# A minibinder against a DUF2478 domain-containing protein

The starting design was a 78-residue minibinder that lay with its third and fourth helices against a largely helical patch of the target, a DUF2478 domain-containing protein from Paracoccaceae. All structures and binding outcomes here came from computational prediction, and none was measured in an assay.

Target sequence: MQIRYICSDEERRTDAVLSAVAEGAEDLGLRLCGTVQPVDRPDAGHCDIVLALLPDFQRRSISLELPPGTVGCRLDAGALEQVVAEVQSRLEGAQALLVNKFGKQEAAGRALVPVIGEACARGLPVLVGVAPQWREAFLGFAGDAALPLPDDAGLALDWLRQSCLARI

Starting binder: MTVDEAYEEIMKADDPEFREFVERVYELYKATPKSDKEDLKLFQFIFTYLLFRAKSGEKIPSSEKERIAKALEKSFRP

Backbone model:
């Protein structure tokens, strides 16, 4: 059973590290399942929450479309549920699960938490990005099963590769 | 919280189908050798997860319960 997490002081740093890990894993031929948050949308004019679904990096918006000039983001719960269902359907063929963020929804037991539960039941290695304010909730949820990794894409990819090979 | 403590809390739920599912997982846990630290850590996580889901107030879909049970039984059956 292997759960690792990355929790940088800056959320965008965690997103960048996880995106780099996902790309490196695909270059190595590892079959990933899960989500990353793309870092290439800094100036959309509106707050827009986009996830890229692994392994093909297809993008899904999980925020509501709001009128121009609206401040802040609103989560599209239906779109998020569809993302969760799609990730769950892909676990069967995966070598590892990547979860972009354990945040407010996950601390309440929703969103990607059931995906983590099923991945663990399948014996998959799991790498989780953790928002700084939710680190204590994540450790309370995962207990002694979860260990930290540095916010370094090379080191995290090395762990992921080794964990996938140990399963063979 | 130990697996046994989480199990006792979960079994207080007023949901017979959920209790039956959790008993099925608990039997796999009891059959797991105590010397197998990695497998015992998995069950610690799974029971923490199930307790967390029980407290959420939403029922776990039957399809999810079957996927979890199937995966664990494939991994831990002799």

On the binder's third helix, Leu42, Phe45, Thr48, Tyr49 and Phe52 covered a mostly nonpolar target surface that included Met1, Val113, Ile116, Cys120 and Phe141. On the fourth, Arg67 formed a salt bridge with target Glu118, and Leu72 rested on target Ala121. Each variant was made from, and compared with, the best design so far, called the parent.

## Methionine in place of Arg53

Binder Arg53 packed against target Pro114. In comparison to the parent, the binder carrying methionine showed a predicted loss of affinity. It could not be placed confidently on the target, so its contacts were unknown. Methionine is long but lacks arginine's charge and hydrogen-bond donors, which may have mattered here.

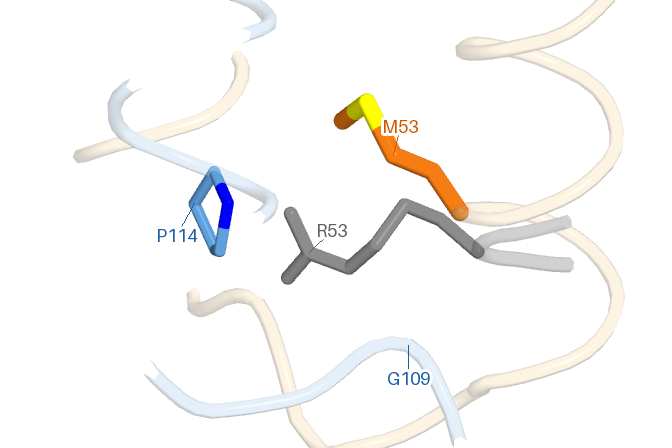
Methionine (orange) in place of Arg53 (gray), with the variant laid onto the parent's pose near target Gly109 and Pro114 (blue). In every panel, a dashed line is a polar contact in that particular model; a bond that most other predictions lack is treated as absent in the text.

## Arginine in place of Phe52

Binder Phe52 lay against target Ala107, Ala108, Gly109 and Phe141. The arginine variant was expected to bind more tightly, and it became the parent.

Of those contacts, Arg52 kept only Phe141. Elsewhere, binder Lys41 gained a salt bridge to target Asp144 and packing on Ala145, and Leu42 reached target Ala121. Binder Phe45 lost target Ile3 and Cys120, and Ile68 lost target Glu118. A flexible side chain, still able to lie against an aromatic ring, may have let the helix settle differently.

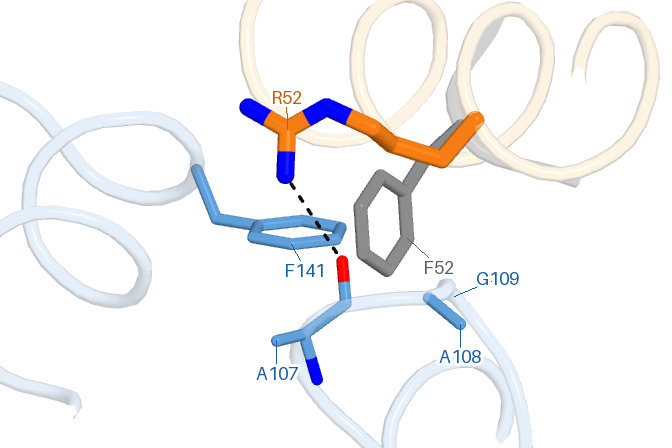
Arginine in place of Phe52, with the old binder laid onto the new pose beside target Ala107, Ala108, Gly109 and Phe141.

## Tyrosine in place of Arg52

Binder Arg52 packed on target Phe141. With tyrosine there, predicted binding went down sharply, and no reliable pose emerged. Together with the phenylalanine result, this suggested that a rigid ring suited the position less well than arginine.

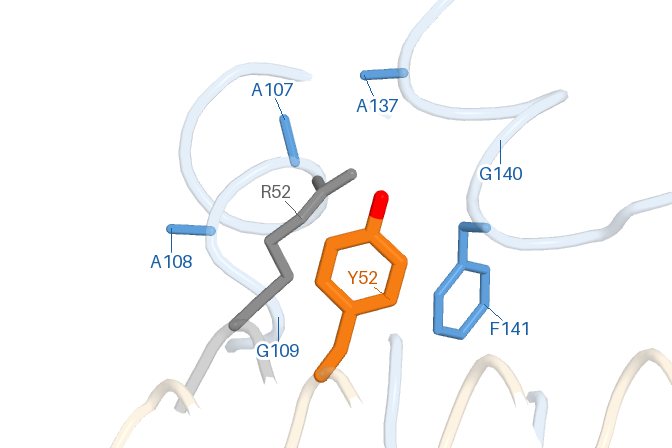
Tyrosine in place of Arg52, shown with target Ala107, Ala108, Gly109 and Phe141.

## Asparagine in place of Thr48

Binder Thr48 also touched target Phe141. The computed outcome of asparagine was a large loss of binding, with the binder's placement left uncertain. Trading threonine's methyl group for a polar amide probably made a poorer surface for the target's ring.

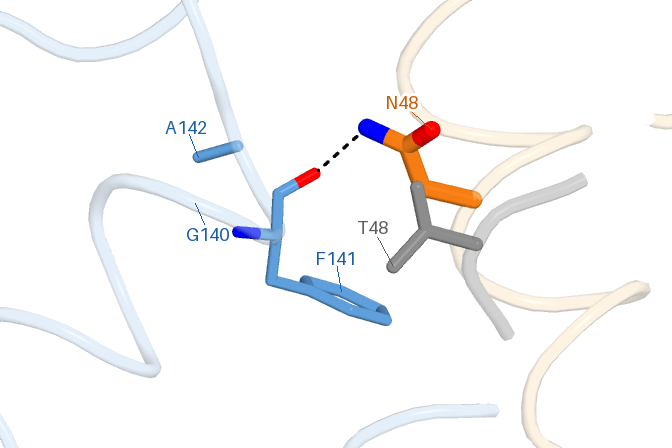
Asparagine in place of Thr48, near target Gly140, Phe141 and Ala142.

## Glutamate in place of Arg67

In this parent, binder Arg67 packed against target Gln88. The computation for glutamate gave much weaker binding and no trustworthy pose. The reversed charge may have been repelled by target Glu118, arginine's salt-bridge partner in the starting design.

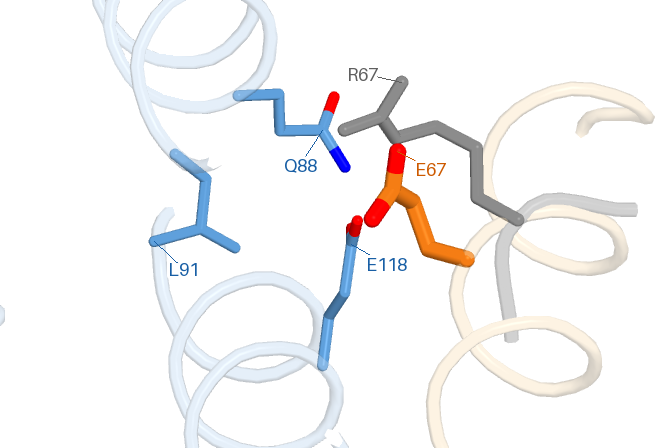
Glutamate in place of Arg67, with the variant laid onto the parent's pose near target Gln88, Leu91 and Glu118.

## Phenylalanine in place of Leu72

Binder Leu72 only grazed target Ala121. Predicted binding deteriorated greatly with phenylalanine, and the model found no convincing arrangement of the complex. The larger ring may have crowded the target helix or the binder's own core.

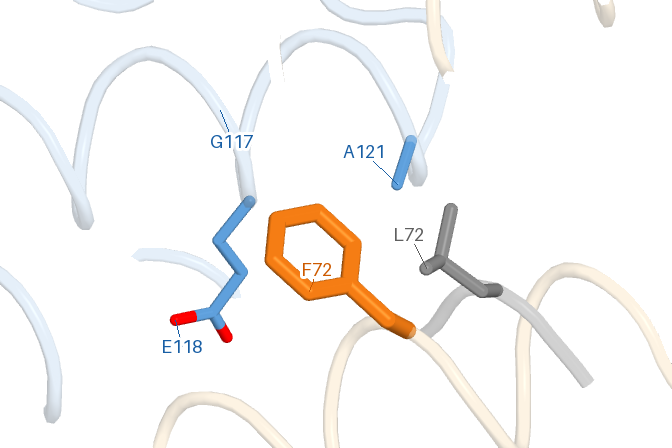
Phenylalanine in place of Leu72, beside target Gly117, Glu118 and Ala121.

## Histidine in place of Glu58

Glu58, in a binder loop, formed a salt bridge with target Arg110. Against the parent, the binder carrying histidine showed a large predicted loss of affinity. Its pose was too uncertain to read, but histidine had no negative charge to offer Arg110, which probably contributed.

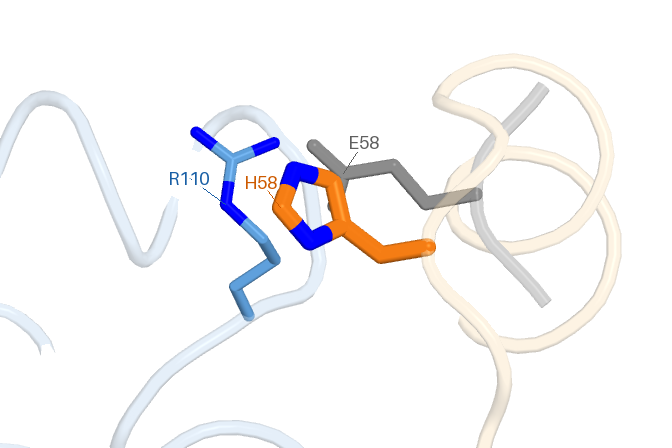
Histidine in place of Glu58, shown with target Arg110.

## Valine in place of Leu42

Binder Leu42 packed on target Met1, Cys120 and Ala121. The valine variant was expected to bind far more tightly, and it became the parent, carrying Arg52 forward.

Val42 touched the same target residues, while binder Leu72 now packed properly on target Ala121. The shorter side chain may have let the helices sit closer, although the small change in contacts did not fully explain so large a predicted gain.

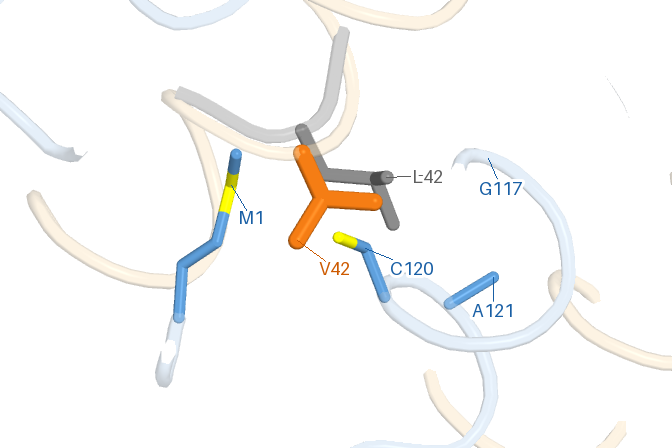
Valine in place of Leu42, among target Met1, Gly117, Cys120 and Ala121.

## Asparagine in place of Ser56

Binder Ser56 had no lasting contact with the target. With asparagine, predicted binding stayed about level, and the parent was kept.

Asn56 made a hydrogen bond to the backbone of target Ala108, and binder Arg52 added one to that of Ala107. Such bonds may have done little more than replace bonds to water.

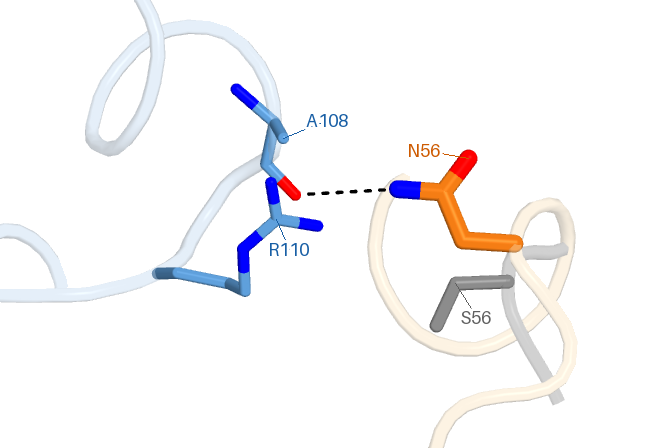
Asparagine in place of Ser56, near target Ala108 and Arg110.

## Tyrosine in place of Arg52, with Val42

In the Val42 parent, binder Arg52 lay against target Ala108 and Phe141. The predicted outcome of tyrosine in this background was a large loss of binding.

Tyr52 touched both residues and also target Gly109, and binder Ala71 gained packing on target Ala121. However, binder Tyr49 and Arg53 lost their contacts with Gly109, including Arg53's hydrogen bond to its backbone. The ring appeared to displace its neighbors from that target loop, where phenylalanine had also sat.

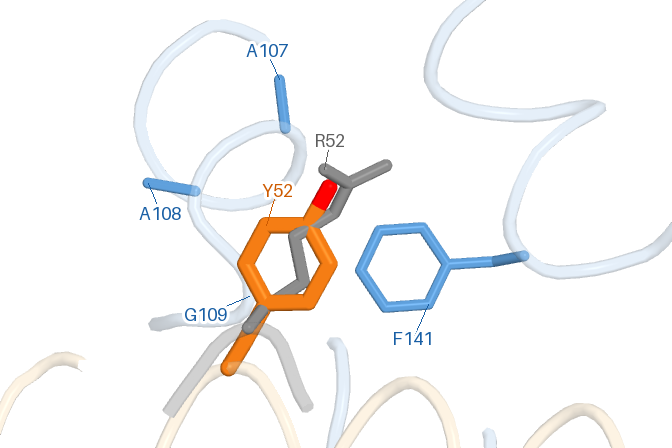
Tyrosine in place of Arg52, next to target Ala107, Ala108, Gly109 and Phe141.

## Serine in place of Thr2

Thr2, near the binder's N-terminus, made no persistent target contact. Computed binding with serine was essentially unaltered, and the parent stayed. Ser2 made no such contact either, as suited a conservative mutation away from the interface.

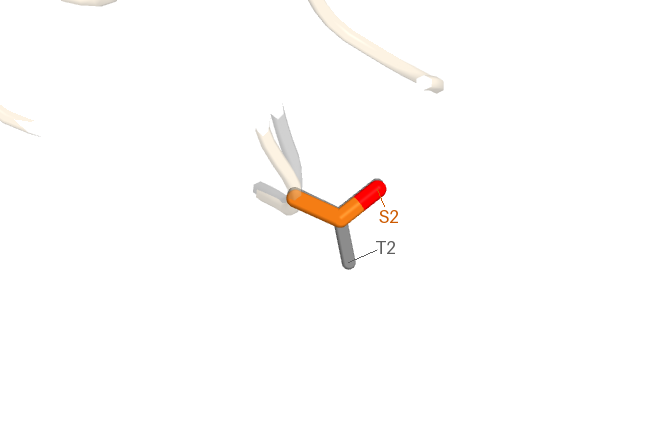
Serine in place of Thr2, with no target residue close enough to draw.

## Valine in place of Glu58

Binder Glu58 was still paired with target Arg110. Predicted binding deteriorated with valine, which held no stable contact with the target. As with histidine, losing the salt bridge was the likely cost.

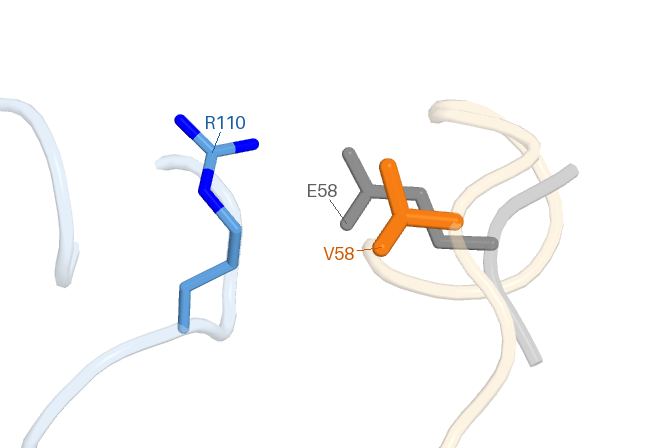
Valine in place of Glu58, shown with target Arg110.

## Lysine in place of Arg67

Binder Arg67 now packed on target Gln88 and Glu118, hydrogen-bonded to the Gln88 backbone and formed a salt bridge with Glu118, despite the like charge of target Arg122 nearby. Relative to the parent, the binder carrying lysine showed lower predicted affinity.

Lys67 kept only the packing on Gln88. Positive charge alone seemed insufficient, perhaps because arginine's longer reach and broad guanidinium group were needed to engage both partners.

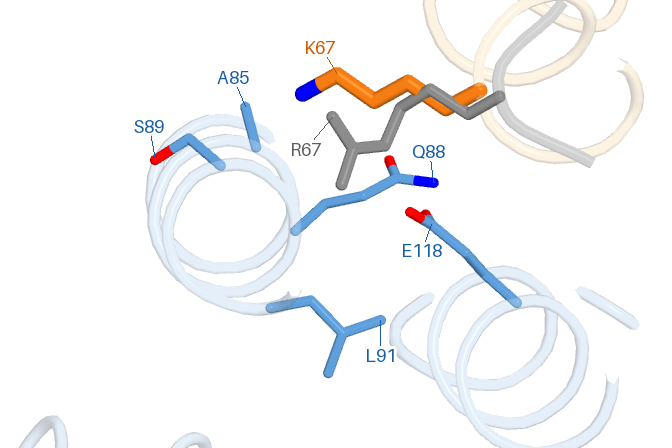
Lysine in place of Arg67, near target Gln88, Leu91 and Glu118.

## Histidine in place of Phe45

Binder Phe45 sat among target Met1, Val113, Ile116, Gly117, Phe141 and Ala142. The histidine variant was expected to bind far less tightly, and it had no dependable pose. A smaller, polar ring probably filled this hydrophobic site poorly and was costly to bury.

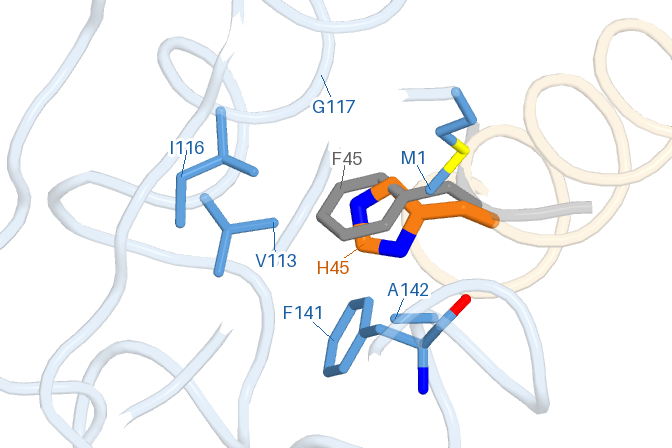
Histidine in place of Phe45, with the variant laid onto the parent's pose among target Met1, Val113, Ile116 and Phe141.

## Glutamate in place of Ala71

Binder Ala71 lightly brushed target Glu118, Ala121 and Arg122. With glutamate, predicted binding went down.

Glu71 packed on Glu118 and Arg122 and formed a salt bridge with the latter. Binder Phe76 gained target Ala121, and binder Arg67 no longer lay close to Arg122. However, binder Phe45 lost target Ala142, and Leu72 lost Ala121. The disturbed packing, and an acid placed beside Glu118, may have outweighed the new salt bridge.

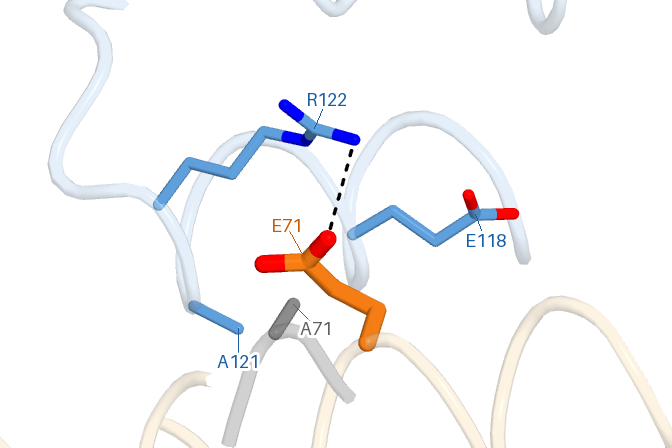
Glutamate in place of Ala71, beside target Glu118, Ala121 and Arg122.

## The best design

The best design carried arginine in place of Phe52 and valine in place of Leu42. It was predicted to bind far better than the start, with a confidently modelled interface.

Final binder: MTVDEAYEEIMKADDPEFREFVERVYELYKATPKSDKEDLKVFQFIFTYLLRRAKSGEKIPSSEKERIAKALEKSFRP

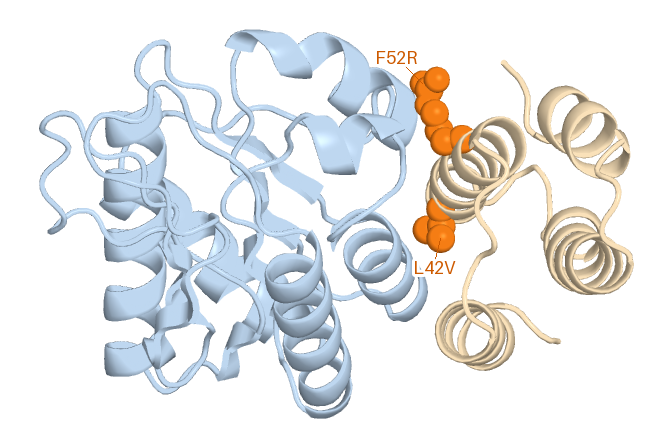
The final complex, with the target pale blue, the binder pale orange and the side chains that differ from the start as orange spheres.

## What the target wanted from a binder

The predictions favored a nonpolar center on the binder's third helix: phenylalanine at 45 in the target's hydrophobic site, threonine at 48 against target Phe141, and compact valine at 42 against target Met1, Cys120 and Ala121. Binder Tyr49 also packed here but was never varied.

Around that center, they favored binder arginines at 52 against target Phe141, at 53 by the Gly109 backbone, and at 67 between Gln88 and Glu118. They also favored an acid at binder position 58 for target Arg110.

The changes to avoid, by these predictions, were histidine at binder position 45, asparagine at 48, aromatic rings at 52 or 72, glutamate at 71, and loss of the arginines or the loop acid. Extra hydrogen bonds or a new salt bridge did not by themselves raise predicted binding.